Mutation review of an antibody Fv against ArsD

The target was the arsenite efflux transporter metallochaperone ArsD from an unclassified Fusobacterium: MKKISIFEPPLSNATGGCGVIVNPELLRITGIISALRNKGIEAERYNYVIDFKKFEENSIVKDFIEKNGVEKLPLVLVEDKIVKAGGYPTKEEILEWLGVSEEF

The starting Fv, with heavy (HC) and light (LC) chains each numbered sequentially: VH: EVQLVQSGGGLVKPGGSLRLSCAASGITFSGYSVSWVRQAPGKGLEWVSVILFTGYTFYADSVKGRFTISRDNSKNTLYLQMNSLRAEDTAVYYCARNKLSKKSDDNRDYWGQGTLVTVSS VL: DIQMTQSPSSLSASVGDRVTITCRASQSVGDDVNWYQQKPGKAPKLLIYAADNLESGVPSRFSGSGSETEFTLTISSLHPDDFATYYCQQDRYAPSFTFGQGTKVEIK

Co-folded model of the target and the binder:
């Protein structure tokens, strides 16, 4: 079964906001990830500061950051392959990458 | 044969400064998180600072604003600049490149030999 | 900040005894707890990583267990070389790598 992982930049407020209005993009991706999980699809998000071990132990992600810098996050992986960098995926992109025809 | 060789310790008066160095051979610091950990005489281990593989730095509250961690990847060397030193900073300072969870082969736990810093009048 | 509290702070034991040391995190750290052994004048030595994984070269009498907030280091049969101070450490969150206060294991 295909797995999607999103490696997020240190400036993401999804995990560390003070209760102020969050970025709508982060709300959108939160909903998409939740819907994927409800379908039994392995979908993960990692914050670069909180989840630094996930970044460091993944050689693909580590090599990408060393070459391109954290400014090129978020980084999206499907089955250990980079499918997008510098932006969060759209629902349409995710459906295409995962080969899922059912809309959610 | 892996070595983390530390230097730069010694005796310094309160308010003074020291720079600790930790030079690695046989492993690389580039692409890894690297830390300073200290141990006051007769006390437990205290995490001091980390520089993540991405270059972001974090500090224990007790040293924020006084200590600066940095890394020179071309020299494979970790530094700790310690300013405004206080008596309570007296400790053996260790550098470490610690094992990541779930990696088993080429990512082992490495520590330097320790460097004594004594802050005394 | 995540506090790591070890129990006991010290214990006395004889060669051959089973020794158990516990560590409690102030909030969940998943399985991201390491155990270290330290002898006087030496750098800490990693024994257990990710709660229950034995580091290469560490004797099998050492084992770890637990998750979330409660963790245990067990020495099934104490050897003379095992008299040392033991530390738990969480490495899940930055500012990270908080250590427990240590447990000294002494000869009875």
């Amino acid at each position: 079964m295909k797995k999607i992982s999103i490696f997020e930049p240190p400036l993401s407020n999804a995990t560390g906001g003070c209760g102020v209005i969050v970025n709508p993009e982060l709300l959108r991706i939160t909903g998409i990830i939740s819907a994927l999980r409800n379908k039994g699809i392995e979908a993960e998000r990692y914050n670069y500061v909180i989840d630094f071990k996930k970044f460091e132990e993944n050689s693909i992600v580590k090599d990408f950051i060393e070459k391109n810098g954290v400014e090129k996050l978020p980084l999206v992986l499907v089955e250990d392959k980079i499918v997008k960098a510098g932006g969060y995926p759209t629902k349409e992109e995710i459906l295409e990458w995962l080969g899922v025809s059912e809309e959610f | 044969e892996v070595q983390l060789v530390q230097s730069g310790g010694g005796l310094v008066k309160p308010g003074g400064s020291l720079r600790l160095s930790c030079a690695a051979s046989g492993i690389t610091f580039s692409g890894y998180s690297v830390s300073w950990v200290r141990q006051a005489p007769g006390k437990g281990l205290e995490w001091v600072s980390v520089i993540l593989f991405t270059g972001y730095t974090f500090y224990a509250d007790s040293v924020k604003g006084r200590f600066t961690i940095s890394r020179d990847n071309s020299k494979n060397t970790l530094y700790l600049q310690m300013n405004s030193l206080r008596a309570e900073d007296t400790a053996v300072y260790y550098c470490a490149r610690n094992k990541l969870s779930k990696k088993s082969d080429d990512n082992r736990d490495y520590w330097g030999q320790g460097t004594l810093v004594t802050v005394s009048s | 900040d995540i506090q790591m509290t070890q129990s006991p702070s010290s214990l006395s034991a004889s060669v051959g005894d089973r020794v158990t040391i516990t560590c409690r995190a102030s909030q969940s750290v998943g399985d991201d707890v390491n155990w270290y052994q330290q002898k006087p004048g030496k750098a800490p030595k990693l024994l257990i990583y990710a709660a229950d994984n034995l580091e290469s070269g560490v004797p099998s009498r050492f084992s770890g267990s637990g998750s979330e907030t409660e963790f245990t280091l067990t020495i099934s049969s104490l050897h003379p070389d095992d008299f040392a101070t033991y530390y738990c450490q969480q490495d899940r969150y930055a500012p990270s790598f908080t250590f427990g206060q240590g447990t000294k294991v002494e000869i009875k």

All structures and binding effects described here came from computational prediction, not laboratory measurement.

1. Relative to the starting design, the first parent, HC S33I + K103P was predicted to bind worse. The mutations put a branched hydrophobic residue in CDR-H1 and a rigid proline in CDR-H3. Neither design could be placed reliably on ArsD, so contacts offered no explanation.

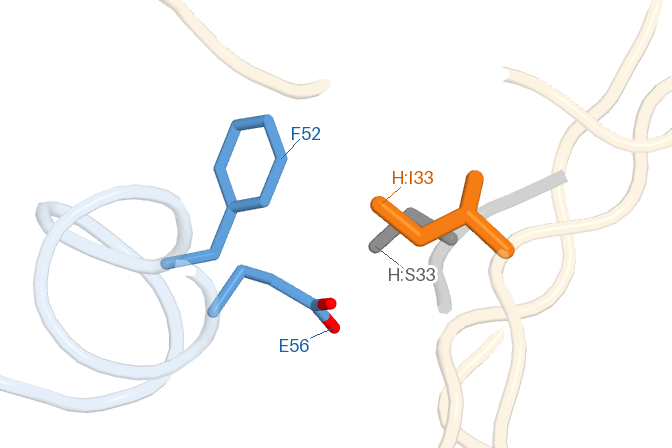
HC S33I near target Phe52 and Glu56, with the old side chain gray, the new one orange and target residues blue. In every panel, a dashed line is a polar contact in that particular model; the text goes by what most predictions agree on, which may be fewer bonds.

2. Adding HC S33I + S101L was expected to weaken binding. Two small polar residues in CDR-H1 and CDR-H3 became hydrophobic, and the binding mode remained uncertain. Both rounds so far shared HC Ile33, which made it suspect without isolating it.

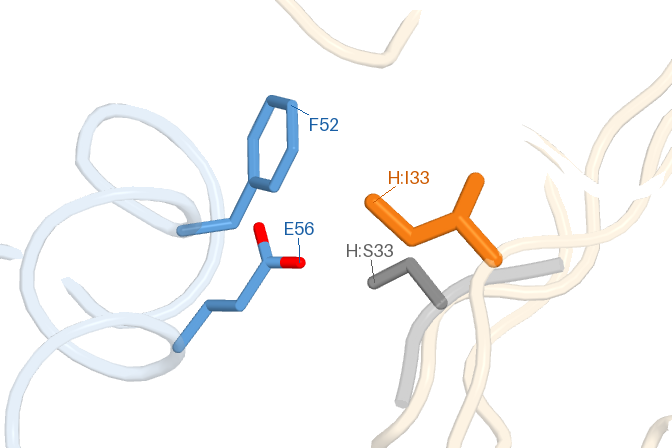
HC S33I, shown with target Phe52 and Glu56.

3. With HC Y56F + K103L, computed affinity stayed about level. Removing a hydroxyl from CDR-H2 and a charge from CDR-H3 still gave no dependable pose, and the starting design remained the parent.

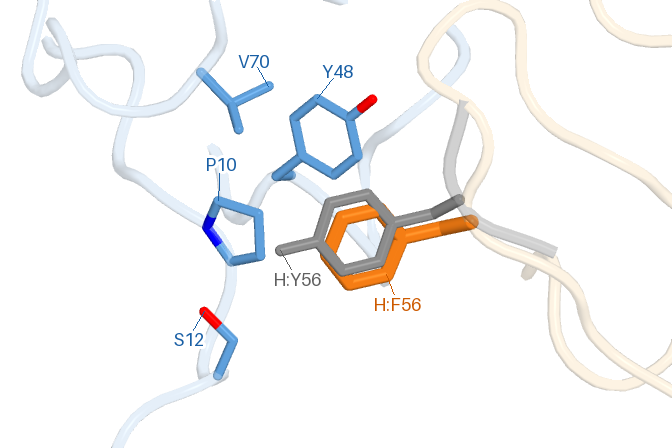
HC Y56F beside target Pro10, Ser12, Tyr48 and Val70.

4. Compared with the parent, HC S30R + T54A was predicted to bind far better. A defined interface appeared: HC Arg30 in CDR-H1 formed a salt bridge with Glu66 on a target helix, while HC Ala54 in CDR-H2 lay against target loop residue Tyr48 and made a backbone hydrogen bond to it. The charge pair, a closer fit of the smaller side chain, or both may have settled the pose. This design became the parent.

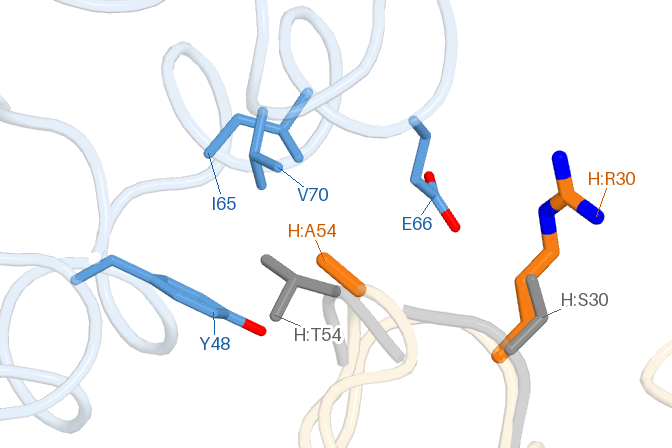
HC S30R + T54A with target Tyr48, Ile65, Glu66 and Val70.

5. Introducing HC L52P + K103P weakened modelled binding. In CDR-H2, HC Leu52 had touched target Tyr48 and Phe52, whereas proline reached only Phe52. HC Lys103 had merely grazed target Glu57, and its replacement made no lasting contact. Despite some gains elsewhere, HC Arg30 lost its salt bridge and HC Leu100 traded target Phe52 and Lys53 for Glu56. The parent was kept.

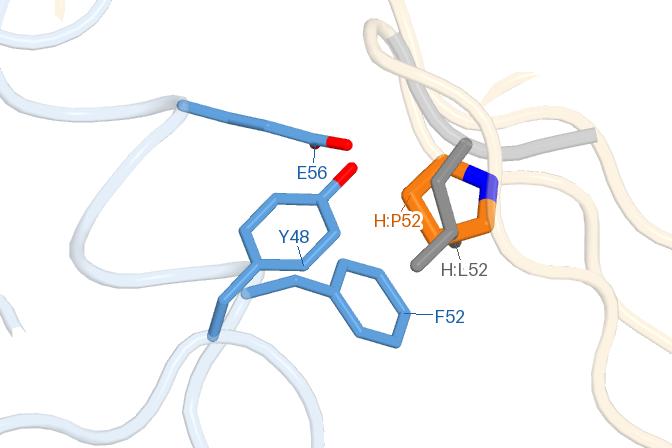
HC L52P near target Tyr48, Phe52 and Glu56.

6. With HC L100M + LC D91S + LC R92A, predicted affinity hardly moved. HC Met100 preserved leucine's packing against target Phe52 and Lys53 and added Glu56. In CDR-L3, LC Ser91 replaced a salt bridge to target Lys53 with a hydrogen bond, perhaps an adequate substitute, while LC Arg92 had little contact to lose. None was carried forward.

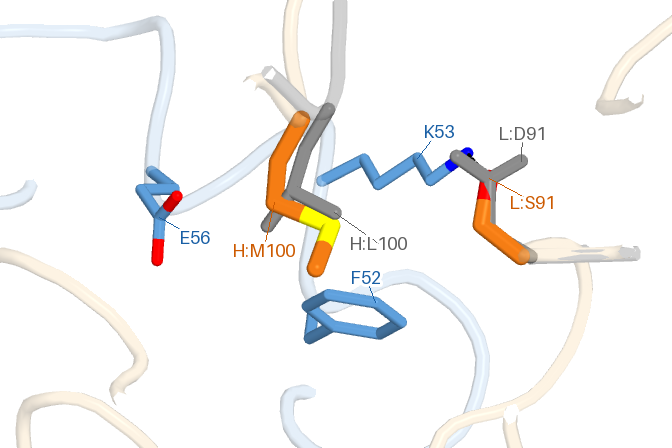
HC L100M + LC D91S with target Phe52, Lys53 and Glu56.

7. Against the parent, HC Y56M + HC S101N + LC R92Q was predicted to bind about equally. Like tyrosine, HC Met56 covered target Pro10 and Tyr48, though it exchanged Val70 for Val49, suggesting that a ring was not essential there. HC Asn101 hydrogen-bonded to target Glu57 through its backbone where serine had used its side chain, and LC Gln92 stayed peripheral. The parent stood.

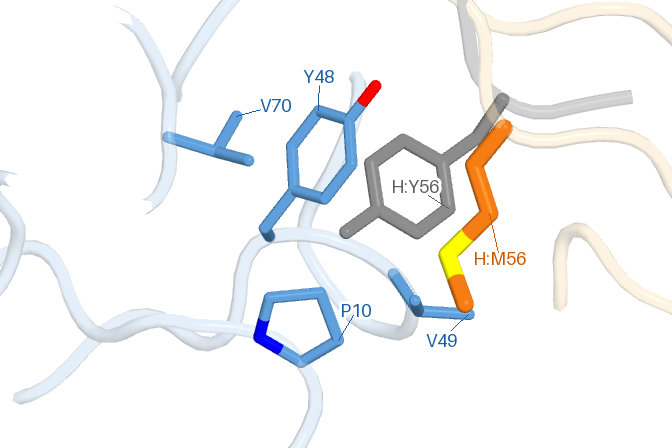
HC Y56M among target Pro10, Tyr48, Val49 and Val70.

8. Adding HC L52P + HC S104D + LC P95D was expected to tighten binding. This time HC Pro52 retained both target Tyr48 and Phe52 and gained a backbone hydrogen bond to Tyr48. LC Asp95 reached target Val49, which proline had not, while HC position 104 stayed off the interface. HC Ser101 gained hydrogen bonds to target Glu56, and the HC Arg30 salt bridge disappeared. The contrast with round 5 suggested that the accompanying mutations mattered and that this bridge was dispensable. All three were carried forward.

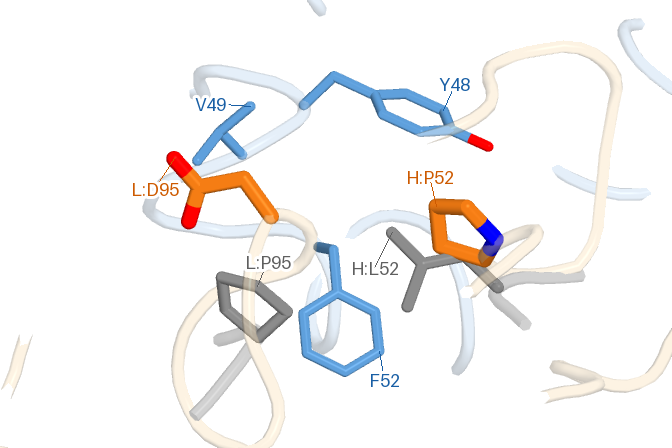
HC L52P + LC P95D with target Tyr48, Val49 and Phe52.

9. With HC Y56W + S101G, computed affinity was essentially unchanged. HC Trp56 kept tyrosine's contacts and extended to target Pro9. HC Gly101 gave up serine's hydrogen bonds to target Glu56, but HC Ser33 and HC Lys102 engaged that carboxylate instead, possibly compensating. The parent was retained.

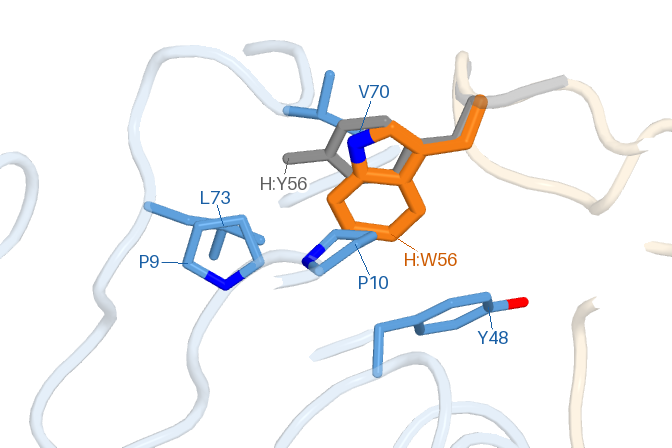
HC Y56W against target Pro9, Pro10, Tyr48, Val70 and Leu73.

10. Relative to the parent, HC Y56R + LC A94Y was predicted to bind far worse. HC Tyr56 had covered target Pro10, Tyr48, Val70 and Leu73, whereas arginine only brushed Tyr48 and Val49. LC Tyr94 reached target Lys53 and Glu56 but lost alanine's backbone-to-backbone hydrogen bond with target Val49, and the pose shifted. Charge on a largely nonpolar patch and bulk at a close backbone contact were both plausible causes. The pair was dropped.

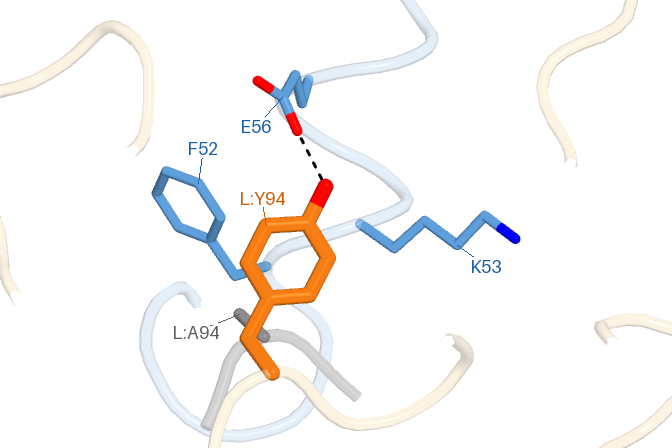
LC A94Y with target Phe52, Lys53 and Glu56, the parent binder superimposed on the new pose.

11. Introducing HC F53W + LC Y93M made little difference to modelled binding. In CDR-H2, HC Trp53 kept target Phe55 and Lys62, exchanged Tyr48 and Ile65 for Phe52 and Glu56, and hydrogen-bonded to the Lys62 backbone. LC Met93 held target Ile50, as tyrosine had, and added Val49. Both sites apparently accepted another large hydrophobic residue, but neither mutation was kept.

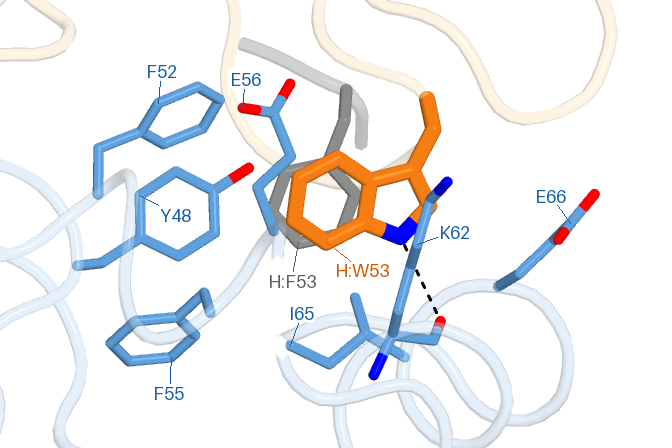
HC F53W among target Tyr48, Phe52, Phe55, Glu56, Lys62, Ile65 and Glu66.

12. With HC S33D + LC F97W, predicted affinity increased. LC Trp97 in CDR-L3 met target Phe52, as phenylalanine had, and its larger ring may have covered it better. HC Asp33 replaced a scarcely engaged serine and sat near target Glu56, a like-charge pairing that did not explain the gain. Elsewhere, HC Phe53 reached target Glu66 and LC Asp91 gained a backbone hydrogen bond to target Lys53, although other hydrogen bonds were lost. Neither mutation could be credited alone, and both entered the parent.

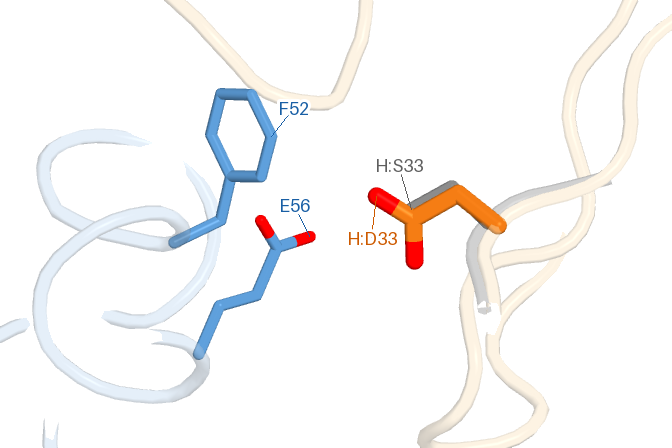
HC S33D beside target Phe52 and Glu56.

13. Compared with this parent, HC G31P + LC D32S was predicted to bind worse. HC Pro31 touched target Glu66 but lacked glycine's backbone hydrogen bond to target Lys62. In CDR-L1, LC Ser32 barely reached target Lys53, with which aspartate had formed a salt bridge. Either lost polar interaction could have been responsible, and the pair was discarded.

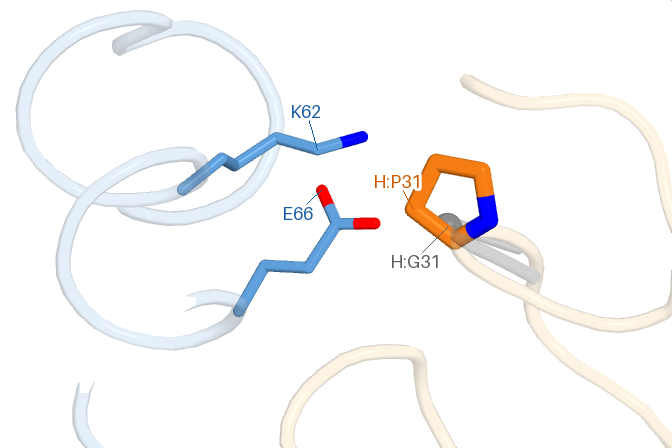
HC G31P near target Lys62 and Glu66.

14. Adding HC F53L + F58W was expected to weaken binding greatly. HC Phe53 had spanned target Tyr48, Phe55, Glu56, Lys62, Ile65 and Glu66, of which leucine retained only Glu56 and Lys62. HC Trp58, also in CDR-H2, kept target Tyr48 and Val49 and added Pro10. Lost aromatic packing at HC position 53 seemed the likelier cause, though it was not isolated. The parent stayed.

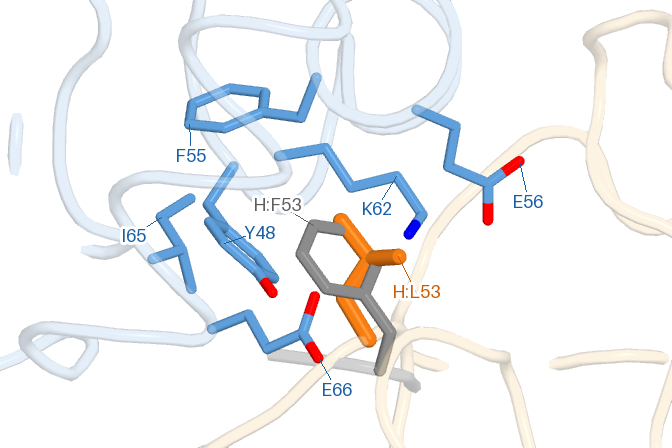
HC F53L with target Tyr48, Phe55, Glu56, Lys62, Ile65 and Glu66.

15. With HC F58L + L100T, computed affinity fell sharply. HC Phe58 had rested on target Tyr48 and Val49, while leucine only skimmed Val49. HC Thr100 still touched target Glu56, but HC Ala54 lost target Tyr48 and contacts with target Lys53 thinned. Poorer coverage of Tyr48 may have contributed, as may the shorter, more polar threonine. Neither mutation was retained.

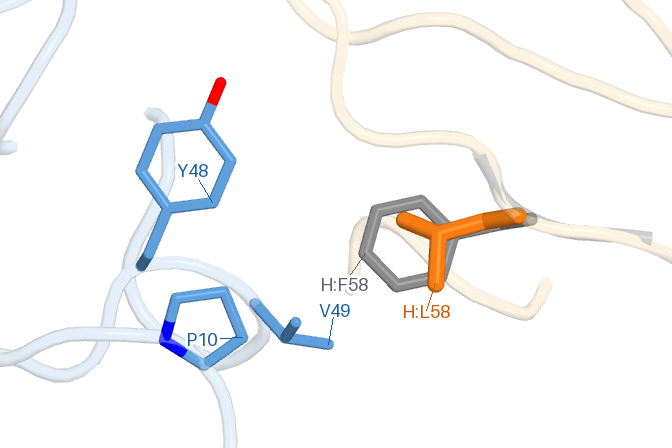
HC F58L beside target Pro10, Tyr48 and Val49.

16. Relative to the parent, HC L100V + LC Y93G was predicted to bind worse. HC Val100 maintained the contact with target Glu56, but LC Gly93 had no side chain to replace tyrosine's packing against target Val49 and Ile50. Its neighbours also suffered, with LC Arg92 losing a hydrogen bond to the target Ile50 backbone and LC Ala94 losing target Tyr48, consistent with a looser CDR-L3. The parent was kept.

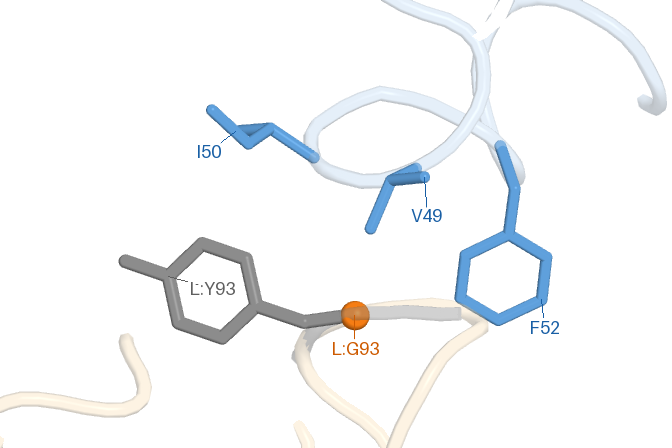
LC Y93G near target Val49, Ile50 and Phe52.

The best design overall came from round 12 and carried HC S30R + S33D + L52P + T54A + S104D and LC P95D + F97W. It had a confidently modelled interface and was predicted to bind far better than the start.

Its sequence was: VH: EVQLVQSGGGLVKPGGSLRLSCAASGITFRGYDVSWVRQAPGKGLEWVSVIPFAGYTFYADSVKGRFTISRDNSKNTLYLQMNSLRAEDTAVYYCARNKLSKKDDDNRDYWGQGTLVTVSS VL: DIQMTQSPSSLSASVGDRVTITCRASQSVGDDVNWYQQKPGKAPKLLIYAADNLESGVPSRFSGSGSETEFTLTISSLHPDDFATYYCQQDRYADSWTFGQGTKVEIK

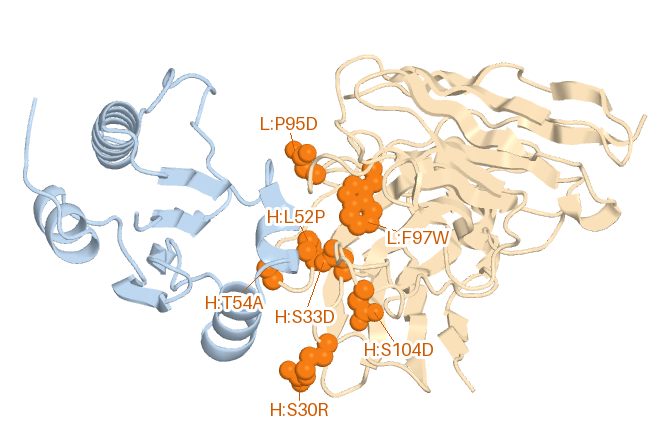
The whole final complex, with ArsD pale blue, the binder pale orange and side chains that differ from the start as orange spheres.

The predictions favored a binder that surrounded target Tyr48 and its neighbours with hydrophobic side chains. In CDR-H2, that meant a large aromatic at HC position 53, phenylalanine at HC 58, and tyrosine, tryptophan or methionine at HC 56, alongside the compact HC Pro52 and HC Ala54. In CDR-L3, it meant tyrosine or methionine at LC 93 against target Val49 and Ile50, a small LC Ala94 pairing with the Val49 backbone, and LC Trp97 on target Phe52.

The favored polar contacts were salt bridges from LC Asp32 and LC Asp91 to target Lys53, although serine was tolerated at LC 91, and a backbone hydrogen bond from HC Gly31 to target Lys62. HC 101 and LC 92 appeared more forgiving.

The changes to avoid, on these predictions, were leucine in place of the rings at HC 53 or 58, arginine at HC 56, bulk at LC 94, glycine at LC 93, short branched residues at HC 100, proline at HC 31 and loss of the charge at LC 32. Each was tried alongside another mutation, so these preferences remained inferences from combinations.